Client: My target is an acyl dehydratase, with this sequence: MTDRYFEDYVPGSTHEFGNVKVTEAEIVEFATRYDPQPFHVDAAAAADGPFGGLIASGWHTASLMMRLLADNYLSPVSSLGSPGIDELRWPKPVRPGDELRLRVHVVESRPSKSKPDRGLVRSRIELLNQDEEIVFSALALNFVLRR

The starting nanobody is: EVQLVESGGGLVQPGGSLRLSCAASGFTFSKHNMYWVRQAPGKGLEWVATIFSFNNDTYYVDSVKGRFTISRDNAKKSLYLQMNSLRAEDTAVYYCARIRRSGGNITIRVTEFGYRGQGTLVTVSS

How does it sit?

Consultant: Numbering sequentially along each chain, its CDR3 loop runs beside a target strand, with Ile106 and Ile108 making backbone hydrogen bonds to target Glu16 and Thr14. In CDR2, Phe52, Phe54 and Tyr59 rest against the target, and Asp57 forms a salt bridge with target Arg124. Framework Trp47 covers target Pro11 and Gly12. All these structures and the outcomes that follow are computed, with no experiment to confirm them.

Client: The first trial changes aspartate 57 to tyrosine, isoleucine 106 to histidine, isoleucine 108 to tryptophan and arginine 109 to tyrosine. Besides the bonds you describe, Ile108 touches target Glu16 and Arg109 target Ser13. What happens?

Consultant: It comes out behind in the prediction, with no reliable placement on the target. Losing the salt bridge or crowding the paired strands with rings could be responsible, but the effects cannot be separated.

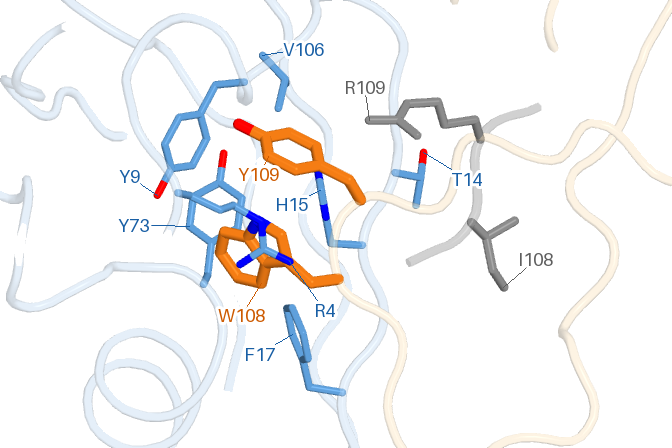
Isoleucine 108 to tryptophan and arginine 109 to tyrosine are overlaid on the earlier pose, with old side chains gray, new ones orange and target residues, including Thr14 and His15, blue. Throughout, dashed lines are the polar contacts of just the one model drawn; the discussion ignores those that don't recur across predictions.

Client: What about asparagine 55 to serine? Asn55 only grazes target Glu87 and Arg124.

Consultant: Predicted affinity is about the same, so the starting design stays. Ser55 still brushes target Arg124, and binder Tyr35 gains a hydrogen bond to target His105. The asparagine probably contributes little.

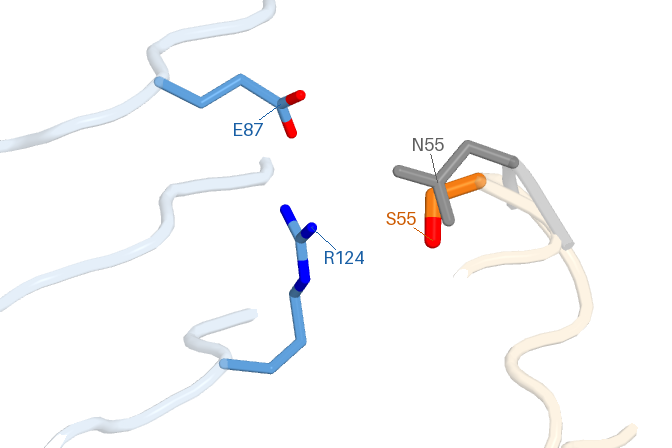
Asparagine 55 to serine is shown beside target Glu87 and Arg124.

Client: Next come tyrosine 35 to serine, asparagine 55 to glutamate, arginine 101 to tyrosine and threonine 107 to serine. Tyr35 hydrogen bonds to target Thr14, and Thr107 to target Arg4 and His15. Binder Arg101 pairs with target Glu132, near the target's own Arg101.

Consultant: This is a poorer predicted binder, and its pose is uncertain. It may suffer from disturbing several polar contacts at once, or from putting a negative charge near target Glu87.

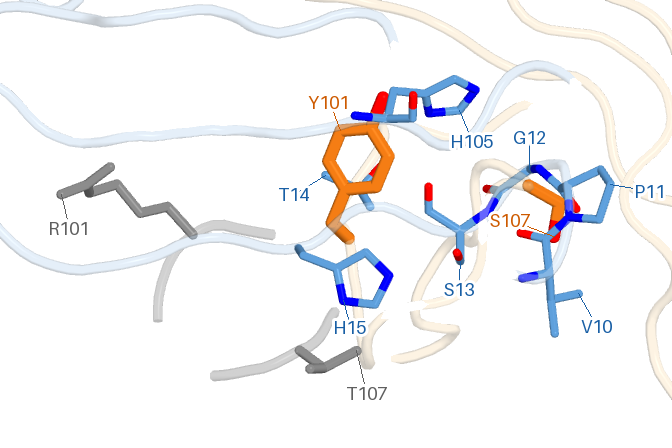
Arginine 101 to tyrosine and threonine 107 to serine are overlaid on the earlier pose, with target Ser13, Thr14 and His15.

Client: Suppose we change phenylalanine 54 to aspartate, asparagine 55 to glutamine, aspartate 57 to tyrosine and tyrosine 59 to arginine. Phe54 lies against target Arg89, Pro91 and Ser137, and Tyr59 against target Val107.

Consultant: The modelled interface deteriorates, leaving no trustworthy pose to inspect. Trading aromatic packing for charges while removing the Asp57 salt bridge plausibly undermines CDR2.

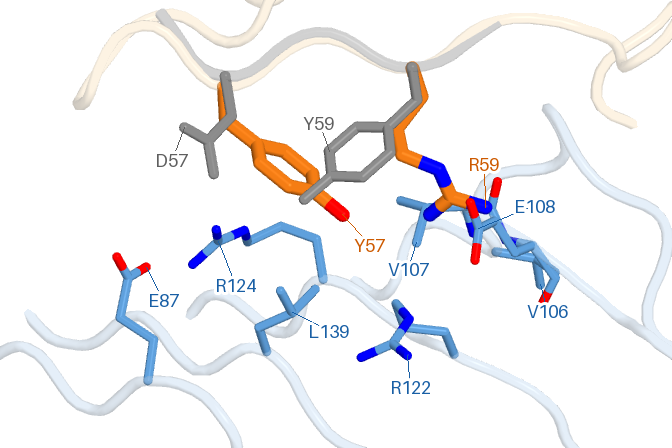
Tyrosine 59 to arginine and aspartate 57 to tyrosine are overlaid on the earlier pose near target Glu87, Val107 and Arg124.

Client: How about asparagine 55 to leucine, at the fringe by target Glu87, with isoleucine 106 to valine, where the backbone pairs with target Glu16?

Consultant: Predicted affinity rises, and this becomes the best design so far, carrying both forward. Leu55 lightly touches target Glu87 and Arg89, while Val106 keeps the backbone bond. Valine's branched side chain suits a strand, but the contacts change too little to explain the gain or assign it to either substitution.

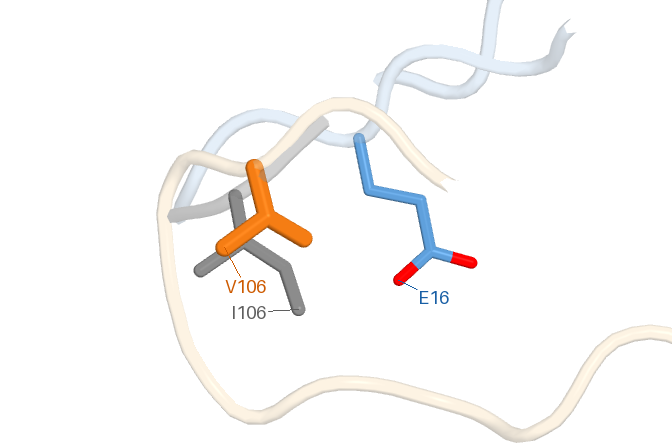
Isoleucine 106 to valine is shown with target Glu16.

Client: From there, what of arginine 101 to aspartate and valine 106 to threonine? Those positions hold the salt bridge to target Glu132 and the backbone bond to target Glu16.

Consultant: Predicted affinity falls. Thr106 preserves the backbone bond, but Asp101 now faces the like charge of target Glu132, and binder Asn105 loses contact with target Phe17 and Asn72. Repulsion is a reasonable suspect, though the more polar threonine may also matter.

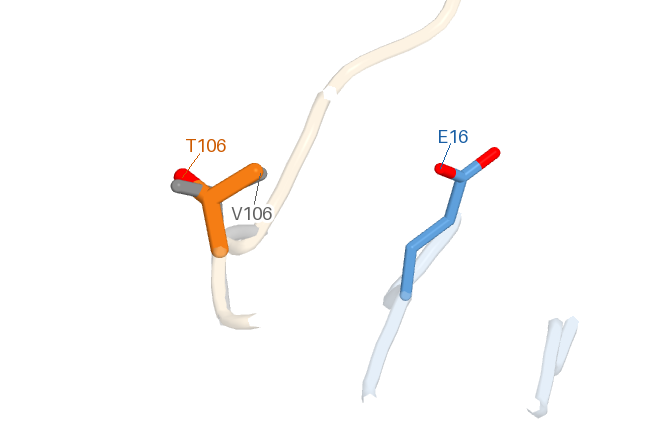
Valine 106 to threonine appears beside target Glu16.

Client: And aspartate 57 to glycine with arginine 109 to proline? Asp57 pairs with target Arg124, and Arg109 leans on target Ser13.

Consultant: The pair comes out behind in the prediction. Gly57 makes no lasting contact and Pro109 only skims target Ser13. Binder Tyr59 picks up a hydrogen bond to target Arg124, which apparently cannot offset the lost salt bridge or proline's constraint on the backbone.

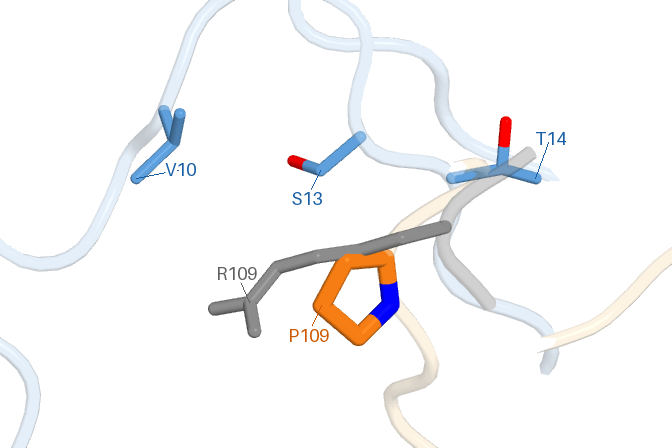
Arginine 109 to proline is drawn with target Val10, Ser13 and Thr14.

Client: Another trial combines phenylalanine 54 to methionine, aspartate 57 to threonine, tyrosine 59 to phenylalanine and isoleucine 99 to leucine. Phe54 by now also contacts target Ile134, while Ile99 just reaches target Thr14.

Consultant: Predicted affinity decreases. Phe59 spreads over target Val107, Arg122 and Leu139, and Leu99 settles against target Thr14. However, Met54 keeps only target Pro91 and Ile134, and Thr57 offers target Arg124 a hydrogen bond without the charge. Those losses may outweigh the added packing.

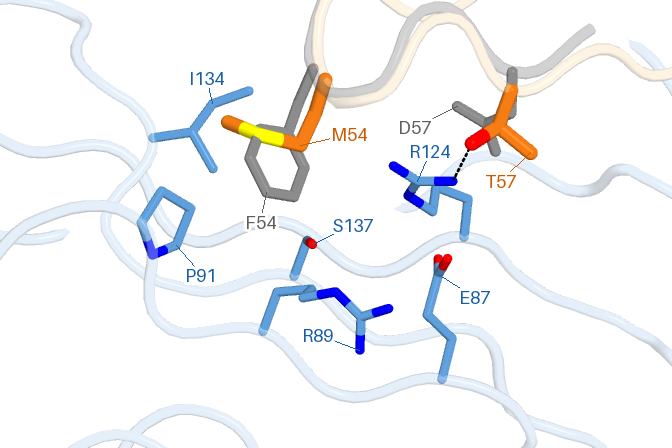
Phenylalanine 54 to methionine and aspartate 57 to threonine are shown with target Arg89, Pro91, Arg124 and Ile134.

Client: What does asparagine 105 to tyrosine do alone? Asn105 rests on target Phe17 and hydrogen bonds to the target's Asn72 and Gly18 backbone.

Consultant: It gives a poorer predicted binder. Tyr105 still meets target Phe17 but makes neither hydrogen bond, and binder Thr107 loses its bond to target His15. A compact amide seems to fit these polar partners better than a long ring.

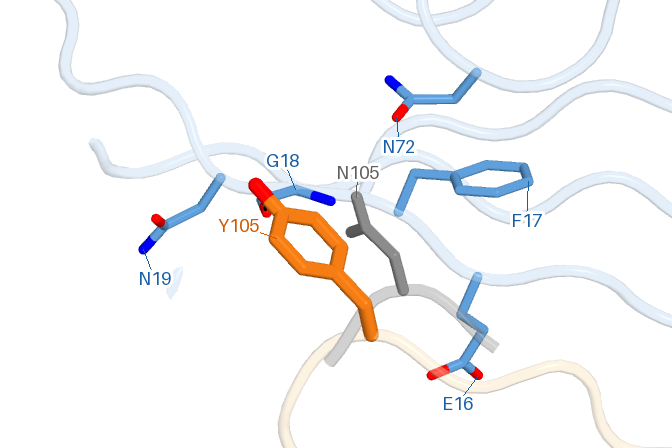
Asparagine 105 to tyrosine appears with target Phe17, Gly18 and Asn72.

Client: And phenylalanine 54 to tyrosine, on the patch formed by target Arg89, Pro91, Ile134 and Ser137?

Consultant: The prediction is essentially level, so Phe54 stays. Tyr54 keeps that patch except for target Ile134, and binder Tyr59 gains a hydrogen bond to target Arg124. The site appears to accept either ring, with no clear benefit from the hydroxyl.

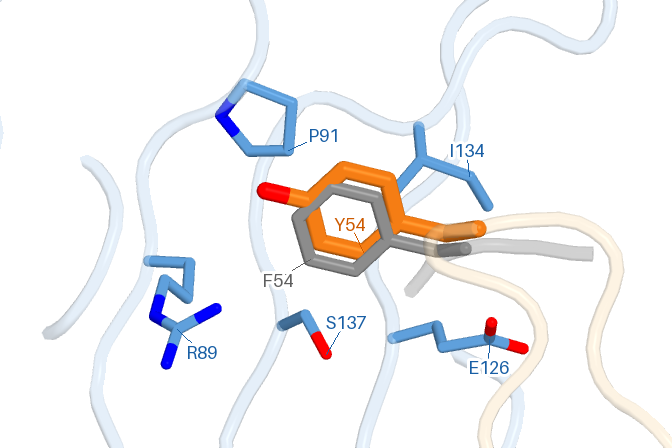
Phenylalanine 54 to tyrosine is shown among target Arg89, Pro91, Ile134 and Ser137.

Client: What about asparagine 105 to leucine, a similarly sized replacement for the residue bonded to target Gly18 and Asn72?

Consultant: The modelled interface deteriorates. Leu105 sits against target Phe17 and Gly18, but its side chain cannot hydrogen bond. Together with the tyrosine result, this suggests that packing alone is insufficient here.

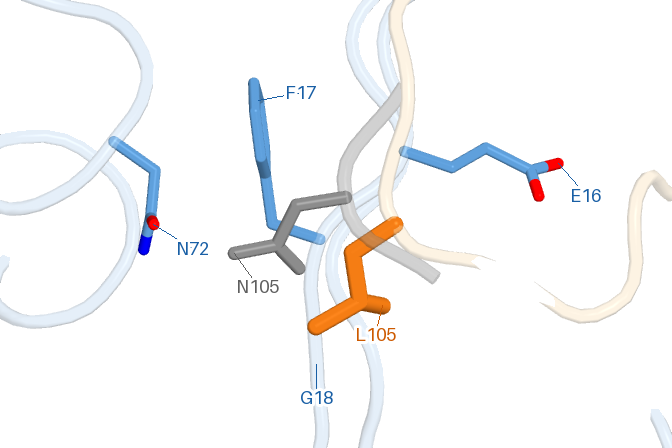
Asparagine 105 to leucine is drawn beside target Phe17, Gly18 and Asn72.

Client: How does tyrosine 59 to valine fare, given that the ring lies on target Val107?

Consultant: Predicted affinity falls. Val59 still contacts target Val107, so the contacts do not explain it. Perhaps the smaller side chain covers less surface.

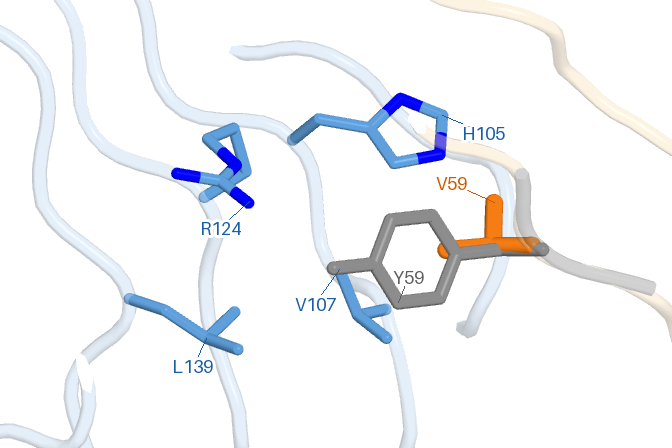
Tyrosine 59 to valine appears with target Val107, Arg124 and Leu139.

Client: And phenylalanine 52 to tyrosine? Phe52 nestles against target His105, Val107 and Arg124.

Consultant: It comes out far behind in the prediction, with no dependable pose. Only a hydroxyl is added, so I infer a snug site with no room or bonding partner for it, unlike the site around binder position 54.

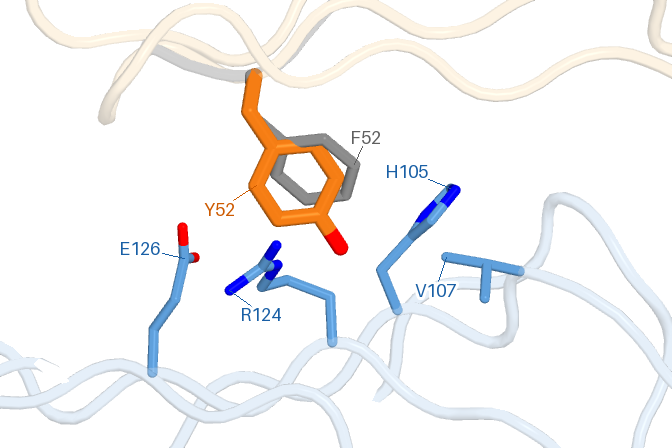
Phenylalanine 52 to tyrosine is shown with target His105, Val107, Arg124 and Glu126.

Client: Next are isoleucine 99 to leucine, isoleucine 108 to leucine, valine 110 to proline and phenylalanine 113 to aspartate. Ile108 contacts target Thr14 and Glu16, Ile99 and Val110 graze target Thr14 and Gly12 respectively, and Phe113 has no consistent partner.

Consultant: The modelled interface improves, and all four enter the best design so far. Leu108 keeps the backbone bond to target Thr14 but leaves target Glu16, and contacts at the other three are unchanged. Elsewhere, binder Ser102 gains a hydrogen bond to target Glu16, Leu55 settles on target Arg89, and the binder's and target's Arg101 move apart, though Asn105 loses target Asn72. A reshaped loop, perhaps stiffened by proline, could be the cause, but no single substitution can take the credit.

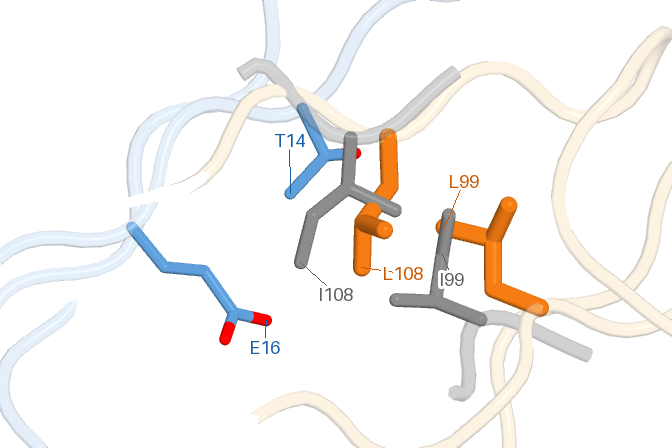
Isoleucine 108 to leucine and isoleucine 99 to leucine are drawn with target Thr14 and Glu16.

Client: Then what of serine 102 to tyrosine and proline 110 to alanine? Ser102 has that bond to target Glu16, and Pro110 brushes target Gly12.

Consultant: Predicted affinity decreases. Neither new residue holds a contact, binder Leu55 loses its packing against target Arg89, and like charges approach binder Asp57 and Arg101. The missing hydrogen bond, a looser loop or both may be responsible.

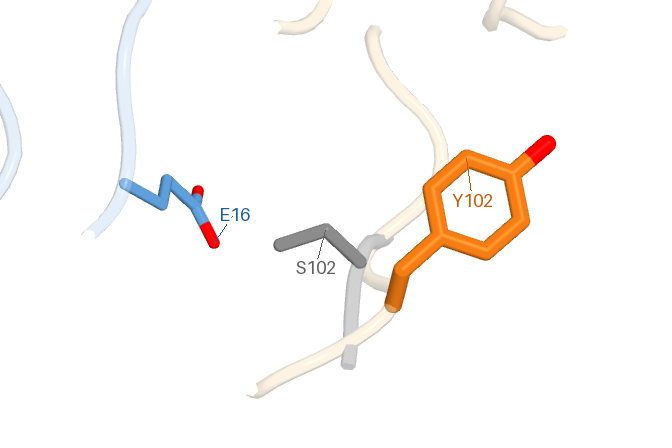
Serine 102 to tyrosine is shown with target Glu16.

Client: Consider leucine 55 to isoleucine, tyrosine 59 to phenylalanine, serine 102 to glycine and proline 110 to leucine. The old residues meet target Arg89, Val107, Glu16 and Gly12, respectively.

Consultant: That is a much poorer predicted binder. Phe59 adds target Leu139 and Leu110 presses on target Gly12, but Ile55 makes only glancing contacts and Gly102 loses the hydrogen bond. Adding glycine while removing proline may make CDR3 too flexible, although the effects are entangled.

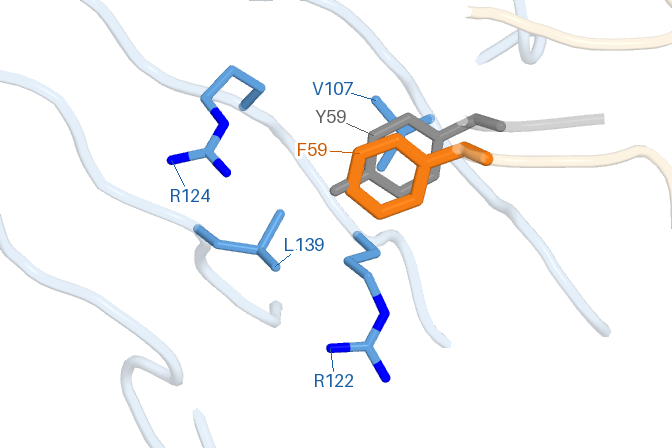
Tyrosine 59 to phenylalanine appears among target Val107, Arg122, Arg124 and Leu139.

Client: What about asparagine 56 to glycine? Asn56 has no stable contact with the target.

Consultant: Predicted affinity increases, so Gly56 joins the best design so far. It has no stable contact either, leaving the gain unexplained by the interface. Glycine permits unusual backbone angles and might ease the CDR2 turn between Phe54 and Asp57.

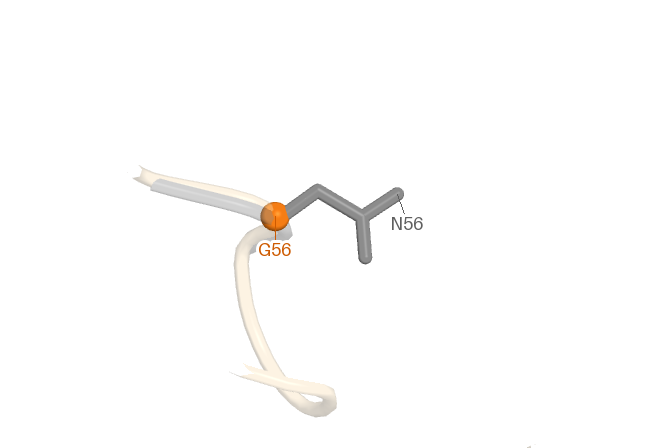
Asparagine 56 to glycine is shown with no target residue near enough to draw.

Client: And aspartate 57 to tryptophan, asparagine 105 to isoleucine, leucine 108 to serine and arginine 109 to histidine? The first three bond to target Arg124, Gly18 and Thr14, respectively, while Arg109 now skims target Val10 and Ser13.

Consultant: The modelled interface deteriorates sharply. Trp57 lies against target Glu87 and Arg124, Ile105 retains target Phe17, Ser108 keeps the backbone bond, and His109 bonds to the backbone of target Pro11. Yet the salt bridge and the hydrogen bond to target Gly18 are gone, which plausibly costs more than the new contacts return.

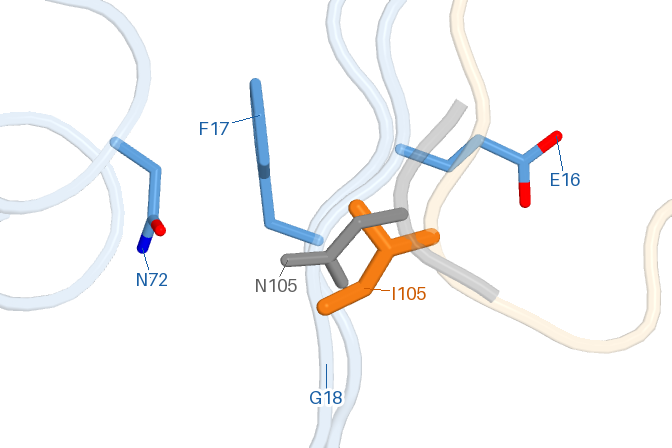
Asparagine 105 to isoleucine is drawn with target Phe17, Gly18 and Asn72.

Client: Which design is best overall?

Consultant: The one carrying Leu55, Gly56, Leu99, Val106, Leu108, Pro110 and Asp113. It comes out far ahead of the start in the prediction, with a confidently modelled interface. Its sequence is: EVQLVESGGGLVQPGGSLRLSCAASGFTFSKHNMYWVRQAPGKGLEWVATIFSFLGDTYYVDSVKGRFTISRDNAKKSLYLQMNSLRAEDTAVYYCARLRRSGGNVTLRPTEDGYRGQGTLVTVSS

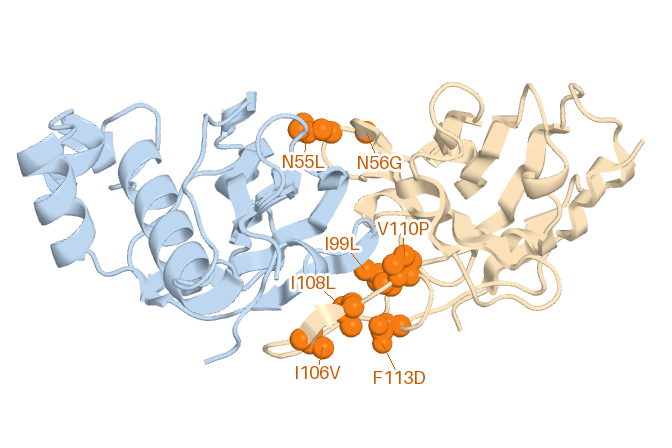
The whole final complex shows the target in pale blue and the binder in pale orange, with side chains that differ from the start as orange spheres.

Client: So what does this target want from a binder?

Consultant: The predictions favor a CDR3 that pairs backbone to backbone with target Glu16 and Thr14, here through aliphatic residues at 106 and 108. Small polar side chains support it: Ser102 bonds to target Glu16, Thr107 to target His15, and Asn105 to the backbone of target Gly18. Pro110 and framework Trp47 cover target Gly12, and framework Lys65 pairs with target Glu108.

In CDR2, they favor phenylalanine at 52 against target His105, Val107 and Arg124, an aromatic ring at 54 over target Pro91, glycine at 56, and tyrosine at 59 on target Val107. Leucine at 55 and aspartate at 57 appear to suit target Arg89 and Arg124, though that evidence comes from combined substitutions.

They disfavor a hydroxyl on the ring at 52, shrinking 59 to valine, and hydrophobic or aromatic replacements at 105. Less certainly, they argue against giving up Asp57, Ser102 or Pro110, even when extra packing appears in exchange.